# An antibody Fv against a bacterial DUF4359 domain-containing protein

Target sequence: MLAIALGGLVLAATAAEASSPDAWAKHEKEVISSCLKTSGLRNAQPVGKIVNFADDVGYDALLVRGNYPQAQMNNQVGQSLCLFNRKTRKAYTSEANQLKQPSTQSSQR

Starting Fv, numbered sequentially along each chain: VH: QVQLVQSGAEVKKPGASVKVSCKASGYNFLLYYLNWVRQAPGQGLEWMGWIGTYSGSTNYAQKVQGRVTMTADTSTSTAYMDLRSLRSDDTAVYYCARIPFTDGSDDDDQQDVWGQGTTVTVSS VL: DIVMTQTPLSLSVTPGQPASISCKSSQSLVDISGNTELYWYLQKPGQPPQLLIYEASKRASGVPDRFSGSGSGTDFTLKISRVEAEDVGIYYCMQDLQMPWTFGQGTKVEIK

The predicted pose of the binder on its target:
Amino acid sequence: MLAIALGGLVLAATAAEASSPDAWAKHEKEVISSCLKTSGLRNAQPVGKIVNFADDVGYDALLVRGNYPQAQMNNQVGQSLCLFNRKTRKAYTSEANQLKQPSTQSSQR
Amino acid sequence: QVQLVQSGAEVKKPGASVKVSCKASGYNFLLYYLNWVRQAPGQGLEWMGWIGTYSGSTNYAQKVQGRVTMTADTSTSTAYMDLRSLRSDDTAVYYCARIPFTDGSDDDDQQDVWGQGTTVTVSS
Amino acid sequence: DIVMTQTPLSLSVTPGQPASISCKSSQSLVDISGNTELYWYLQKPGQPPQLLIYEASKRASGVPDRFSGSGSGTDFTLKISRVEAEDVGIYYCMQDLQMPWTFGQGTKVEIK
């Protein structure tokens, strides 16, 4: 009784919220906000769009760019890859200066 | 510190278009949807729609569907509301508003912010 | 659309006396997580609306404790324990449970 009821209700509730425009807006803000905060970068901003992995992976990915907060870095730019766990609602970041977006005609403006 | 500053009053003729701007400052523009709400003289508040400033996703109230376009320019932190085919009953004060989601653990999310309003008068 | 109905539409109050405003929604405002998506706004003369209450009963930052919200499901009340001159304006309830977001008609509060 206990295990069946708890497991089913939790999964159904999260799936239902993701299907409405309000649910998408809340999710989007949460991913961006959590990723920017966890990066520790000053003036942090998302780079590109959120990448949604399938539900069996259960993560959203986002590149974050900002300035290193240490004074000796003289506001040098840093980049982090953020992974947001959709179930636990936690974000994890790692330095990702080696992950570069490919050059395209539109991205060279 | 957090503010929304709107463009000035407009006087238009029926059938024309109006574009109202809303410049945001003091917060991360990409973290919040922006709403447009209007108020006809002596009347209540009417939600017109919203735009996700990060995604560009929009949702419009049915009453203005087909006549309104909401856009956001992230490079200037400015949102725009373009209302076409104006009628006399579009005469109103138009507000942009940051209305945060209230599922909240984060205290900076519990304060909404409204622009000063833009009066649009539609008369022949 | 969720219809929000306020009563009364106008209220004239002696300073220092209480005021009470009712808002009824055409359907429950409780979301799937159990949160109540009901807001109270005050629009003072010549100003844009400002948030007073969120989630039916929680005061926004900087709002005096003489303002209180209560209610559940479809029936909501805003109370002002002692009305002051600065409380003059039009009060609106609003729901954001589903689009379009809708407001009540407004309740004008005046001082006698």
């Amino acid at each position: 009784m206990l295990a069946i009821a708890l497991g089913g209700l939790v999964l159904a509730a999260t799936a239902a919220e993701a299907s409405s425009p309000d649910a998408w807006a809340k999710h989007e803000k949460e991913v961006i906000s959590s990723c920017l905060k966890t990066s520790g970068l000053r003036n942090a901003q998302p780079v590109g769009k959120i990448v949604n992995f399938a539900d069996d992976v259960g993560y959203d990915a986002l590149l974050v760019r900002g300035n290193y907060p240490q004074a000796q870095m003289n506001n040098q730019v840093g980049q982090s890859l953020c992974l947001f766990n959709r179930k636990t609602r936690k974000a994890y970041t790692s330095e990702a200066n080696q992950l570069k977006q490919p050059s395209t005609q539109s991205s060279q403006r | 510190q957090v503010q929304l500053v709107q463009s000035g009053a407009e006087v238009k003729k029926p059938g024309a278009s109006v574009k109202v701007s809303c410049k945001a400052s003091g917060y991360n523009f990409l973290l919040y949807y922006l709403n447009w709400v209007r108020q006809a003289p002596g009347q209540g508040l009417e939600w017109m729609g919203w735009i996700g400033t990060y995604s560009g996703s929009t949702n419009y109230a049915q009453k203005v569907q087909g006549r309104v376009t909401m856009t956001a320019d992230t490079s200037t932190s400015t949102a725009y509301m373009d209302l076409r085919s104006l009628r006399s009953d579009d005469t109103a004060v138009y507000y942009c508003a940051r209305i945060p989601f209230t599922d909240g653990s984060d205290d900076d999310d519990q304060q909404d912010v409204w622009g000063q309003g833009t009066t649009v008068t539609v008369s022949s | 659309d969720i219809v929000m109905t306020q009563t009364p539409l106008s209220l004239s109050v002696t300073p220092g006396q209480p005021a009470s405003i009712s808002c009824k929604s055409s359907q429950s405002l409780v979301d799937i997580s159990g949160n109540t998506e009901l807001y109270w706004y005050l629009q003072k003369p010549g100003q844009p609306p400002q948030l007073l209450i969120y989630e039916a009963s929680k005061r926004a930052s900087g709002v005096p404790d003489r303002f209180s919200g209560s209610g559940s499901g479809t029936d909501f009340t805003l109370k002002i324990s002692r009305v002051e001159a600065e409380d003059v304006g039009i009060y609106y309830c609003m729901q954001d449970l589903q689009m379009p977001w809708t407001f009540g008609q407004g309740t004008k509060v005046e001082i006698k």

All structures and binding effects described here were computed, and none came from measurement.

## The aromatic residues and their neighbors

The first variant paired VH L31F with VH Y54I. L31 had rested on target I32 and S33. Y54 had lain against target E28, I32, P46, K49 and I50 and hydrogen-bonded to the backbone of G48 and I50. For predicted binding, the pair was very harmful, and the starting design remained the template, the best design so far. No reliable pose emerged. Isoleucine has neither tyrosine's ring nor its hydroxyl, a plausible cause, though the larger F31 may also have contributed.

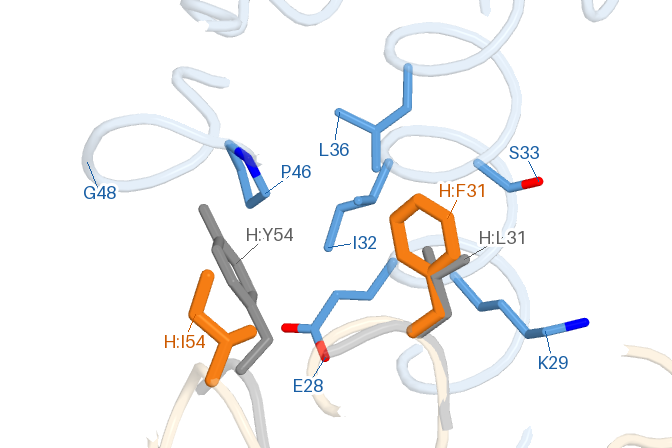
VH Y54I and L31F overlaid on the template's pose near target E28, I32, S33 and P46, with old side chains gray, new ones orange and target residues blue. In every panel, a dashed line is a polar contact in that particular model; the text follows the consensus of the predictions, so the two can differ.

Next came VH S55R and VH F101W. S55 had grazed target E28 and K49, while F101 had packed against A25, K26 and K29 on a target helix. This variant was predicted to be a much weaker binder than the template. Its placement was uncertain, so crowding by either larger side chain remained only a guess.

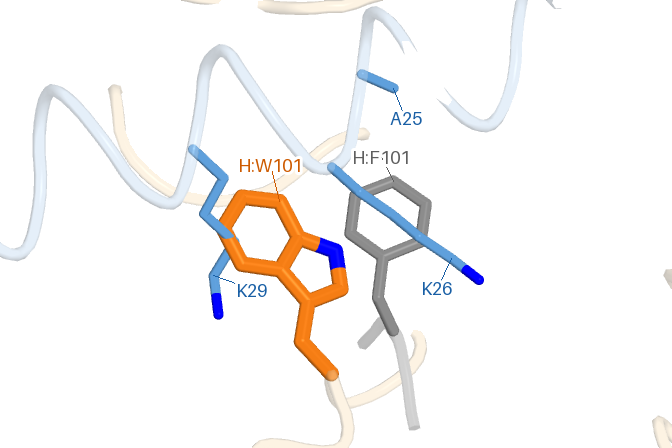
VH F101W overlaid on the template's pose beside target A25, K26 and K29.

VH Y33V, VH Y54Q and VL L97G were tried together. Y33 had covered target A25, Y54 had held its site between helix and loop, and L97 had brushed target D22. The variant was expected to bind far less avidly than the template. No dependable pose was found, but losing both rings probably removed much of the packing surface.

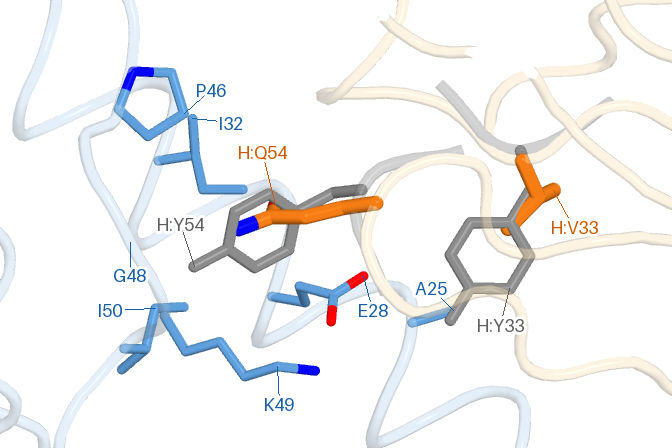
VH Y54Q and Y33V overlaid on the template's pose near target A25, E28, I32, P46 and I50.

VH F101L was combined with VL W101Y. The phenylalanine had sat on target A25, K26 and K29, and the tryptophan had only just reached D22. Carrying these substitutions, the Fv was modelled as a weaker binder than the template. The pose was again unresolved. Leucine stays hydrophobic but may fit the helix less well than a flat ring, although the VL change could also have been responsible.

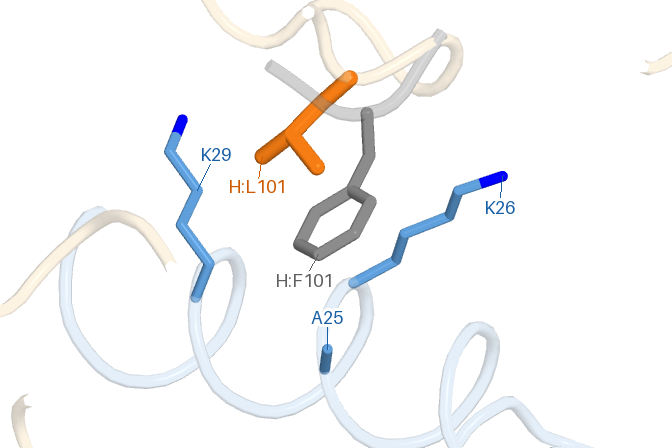
VH F101L beside target A25, K26 and K29.

VH Y33K and VH Y54N replaced the tyrosine on target A25 and the tyrosine bonded to the target's loop backbone. Predicted affinity fell sharply, and the variant could not be placed with confidence. Lysine is a poor cover for an alanine methyl group, and asparagine is probably too short to span Y54's site. Either could explain the loss.

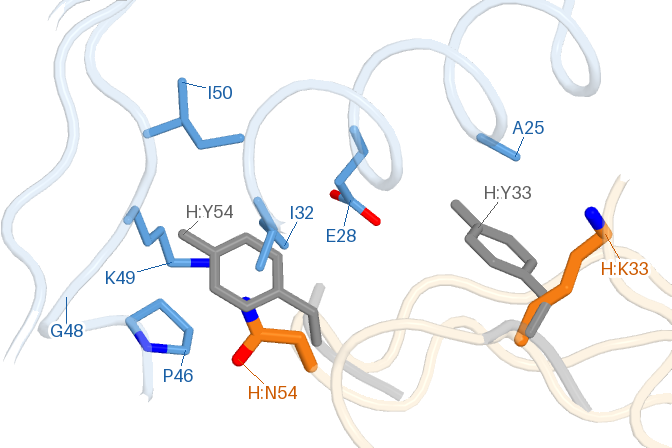
VH Y54N and Y33K overlaid on the template's pose near target A25, E28, P46, G48 and I50.

## Around the heavy-chain loops

VH S57R, T102F and G104V altered positions that had made no lasting contact with the target. For predicted binding, the set was beneficial, and it became the template. R57 lay against target W24, V104 met target K26, and F102 stayed unengaged. VH S55 gained a hydrogen bond to target E28, while VH Y32 lost its packing on K29. Arginine stacks well on tryptophan, and valine suits the hydrocarbon stem of lysine, so a wider interface may explain the gain, though no substitution was tested alone.

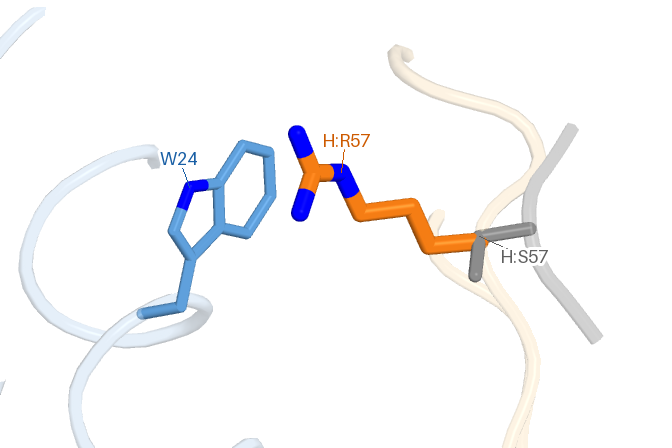
VH S57R beside target W24.

VH L30M and VH N59I changed residues that had rested on target P46 and P21, respectively. This variant was a weaker predicted binder than the template and was set aside. M30 reached target Q45 as well as P46, and I59 stayed on P21. VH Y32 regained K29, and the bond from VH S55 to E28 disappeared. These small shifts did not clearly explain the decline.

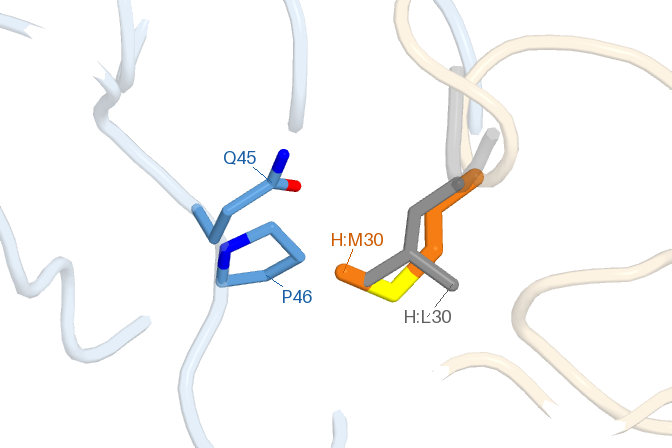
VH L30M beside target Q45 and P46.

VH G52F and VL R59Q followed, both at positions with no stable target contact. The variant was expected to bind far less avidly than the template. F52 pressed against target A25, E28, K29 and I32, and the pose moved. VH L31 and Y33 formed new hydrogen bonds, and VH R57 formed a salt bridge with E28. However, VH L31, N59 and F101 lost their packing on target S33, P21 and A25, respectively. The added ring probably acted as a wedge where glycine had let the helix sit close.

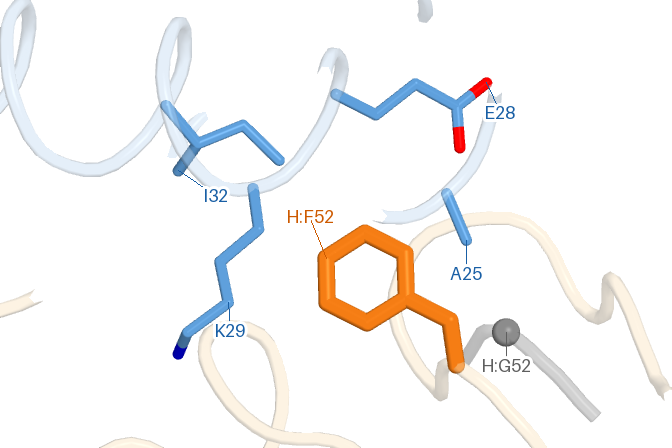
VH G52F beside target A25, E28, K29 and I32.

VH L30V was paired with VH S105P. L30 had lain on target P46, and S105 had skimmed K29. With both substitutions, the Fv was predicted to be a stronger binder than the template, which it replaced. V30 kept P46, P105 lightly touched target R89, and VL W101 settled against D22. The bond from VH S55 to E28 vanished here too, suggesting that it was dispensable. Proline may have stiffened CDR-H3 in a useful shape, but the contacts alone did not account for the gain.

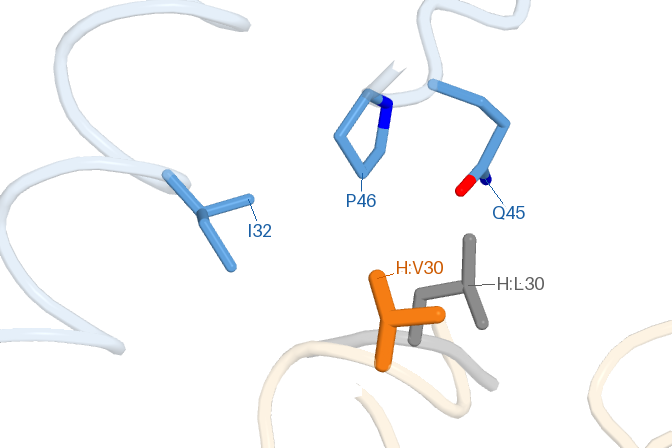
VH L30V beside target I32, Q45 and P46.

## Facing the target helix

VH F101Q came with VL I32S. In the template, F101 had packed on target A25 and K26, and VL I32 had made no persistent contact. Computed affinity decreased steeply. Q101 only grazed target A25, K26 and K29, and VL S32 brushed A16. The Fv shifted, pulling VH W50 and VL W101 off target D22 and VH N59 off P21. A flexible, polar glutamine probably could not seat the helix as the ring had.

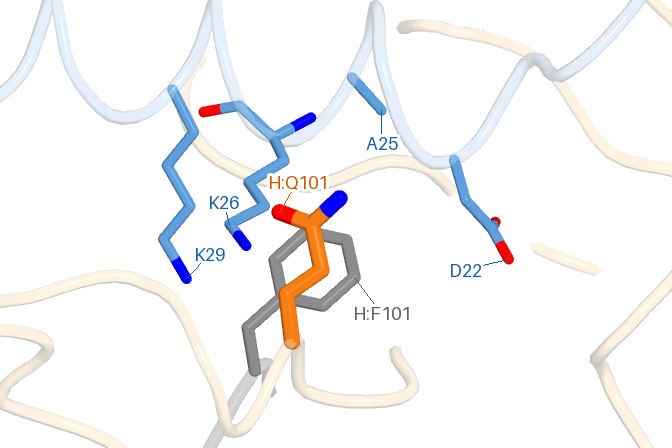
VH F101Q beside target D22, A25, K26 and K29.

Another variant combined VH L31I, F101Q and D106G. L31 had packed on target I32 and S33 and made a backbone hydrogen bond with K29. F101 had covered A25 and K26, and D106 had formed a salt bridge with target K37. For modelled binding, the combination was severely harmful. It yielded no trustworthy pose, and the lost ring, the lost charge and the altered branching at VH 31 were all possible causes.

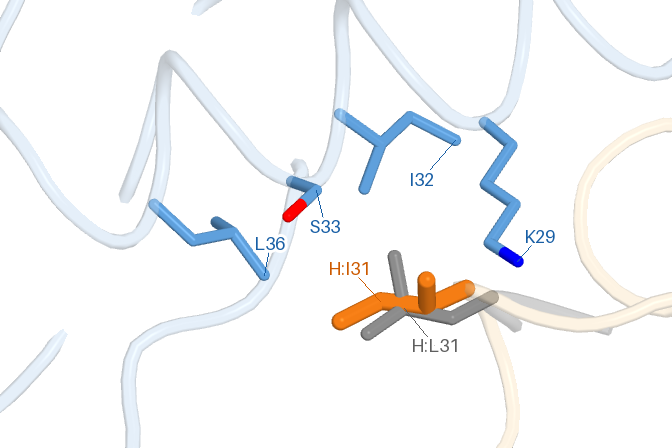
VH L31I beside target K29, I32, S33 and L36.

VH Y33F and VH S55L changed the ring on target A25 and the serine at the edge of E28 and K49. This variant was predicted to be a far weaker binder than the template. F33 kept A25, and both new side chains packed against E28. VH Y54 gained packing on target G48 but lost E28 and K49, and VH W50 lost D22. Nonpolar groups around the glutamate may have deprived its charge of water while disturbing Y54.

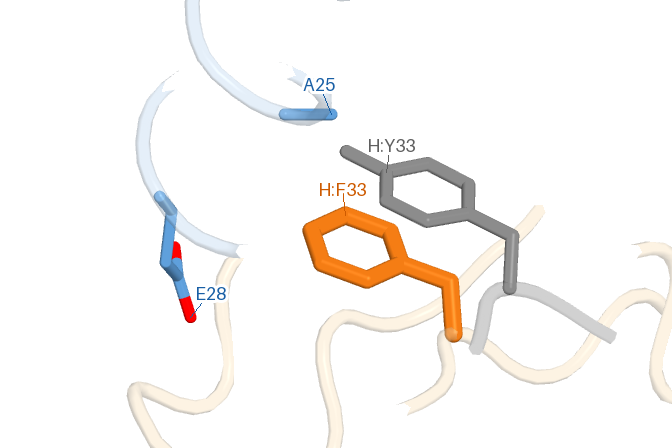
VH Y33F beside target A25 and E28.

## The light-chain edge and the heavy-chain core

VL S33E and VL D96T were introduced together. S33 had made no regular contact in the template, whereas D96 had sat close to the like-charged target D22. The variant was predicted to bind more avidly than the template and took its place. E33 remained unengaged, and T96 just touched D22. VL E37 gained a salt bridge to target K26, while VL W101 lost its packing on D22. Relief of repulsion between the aspartates was the likeliest reason, although D96T was not isolated.

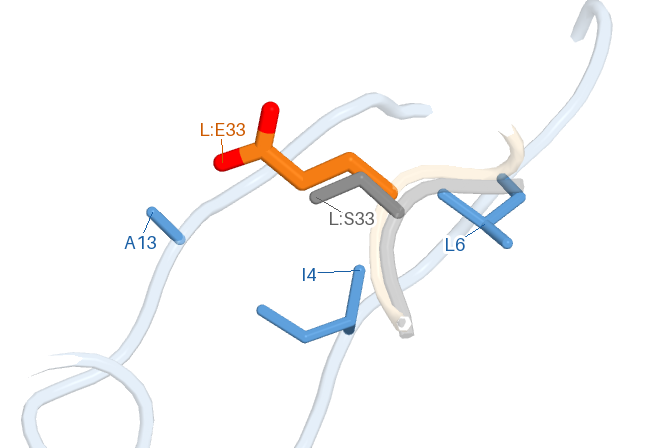
VL S33E with target I4, L6 and A13, the earlier binder overlaid on the variant's pose.

VH L31V, Y32H and F101Q were then combined. L31 had lain on target I32 and S33, Y32 had grazed K29, and F101 had covered A25 and K26. Carrying these, the Fv was computed to be a much weaker binder than the template. V31 packed on K29 instead, H32 hydrogen-bonded to K29, and Q101 kept only K26. VH N28, Y33 and D106 gained hydrogen bonds to target A44, E28 and S34, respectively, but VH W50 left P21. The new polar contacts apparently could not replace the lost hydrophobic packing.

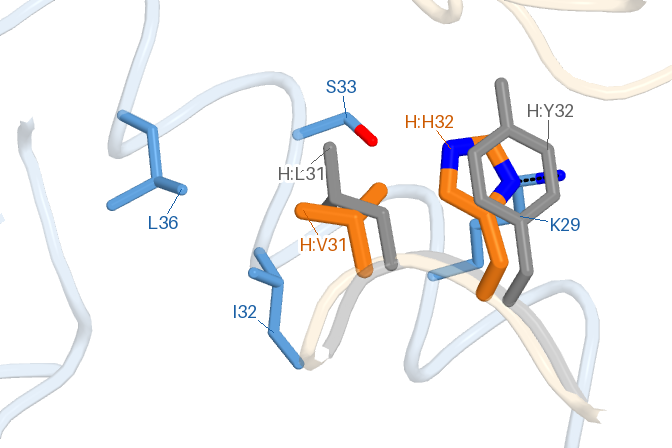
VH L31V and Y32H beside target K29, I32, S33 and L36.

## The interface as a whole

The best design carried VH L30V, S57R, T102F, G104V and S105P with VL S33E and D96T. Its predicted binding was far better than that of the starting design, with moderate confidence in the modelled interface.

Final sequence: VH: QVQLVQSGAEVKKPGASVKVSCKASGYNFVLYYLNWVRQAPGQGLEWMGWIGTYSGRTNYAQKVQGRVTMTADTSTSTAYMDLRSLRSDDTAVYYCARIPFFDVPDDDDQQDVWGQGTTVTVSS VL: DIVMTQTPLSLSVTPGQPASISCKSSQSLVDIEGNTELYWYLQKPGQPPQLLIYEASKRASGVPDRFSGSGSGTDFTLKISRVEAEDVGIYYCMQTLQMPWTFGQGTKVEIK

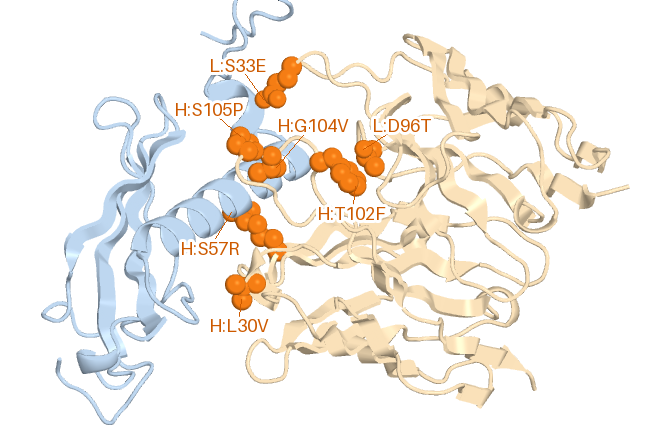
The whole final complex, with the target pale blue, the binder pale orange and side chains that differ from the start as orange spheres.

The predictions favored keeping the aromatic core: VH Y54 between the target helix and the loop from P46 to I50, VH F101 on A25 and K26, VH Y33 on A25, and VH W50 on P21, D22 and A25. They also favored leucine at VH 31 against target I32 and S33. Every variant that altered VH 31, 33, 54 or 101 fared worse, although each carried other substitutions too.

Around that core, the favored design had valine at VH 30 on target P46, arginine at VH 57 on W24, and compact VH V104 and P105 against E30. Acidic VH D103 and VL E37 paired with target K26, and a neutral residue at VL 96 faced D22. The predictions argued against bulk at VH 52 or 55, an acid beside target D22, and trading core packing for extra hydrogen bonds.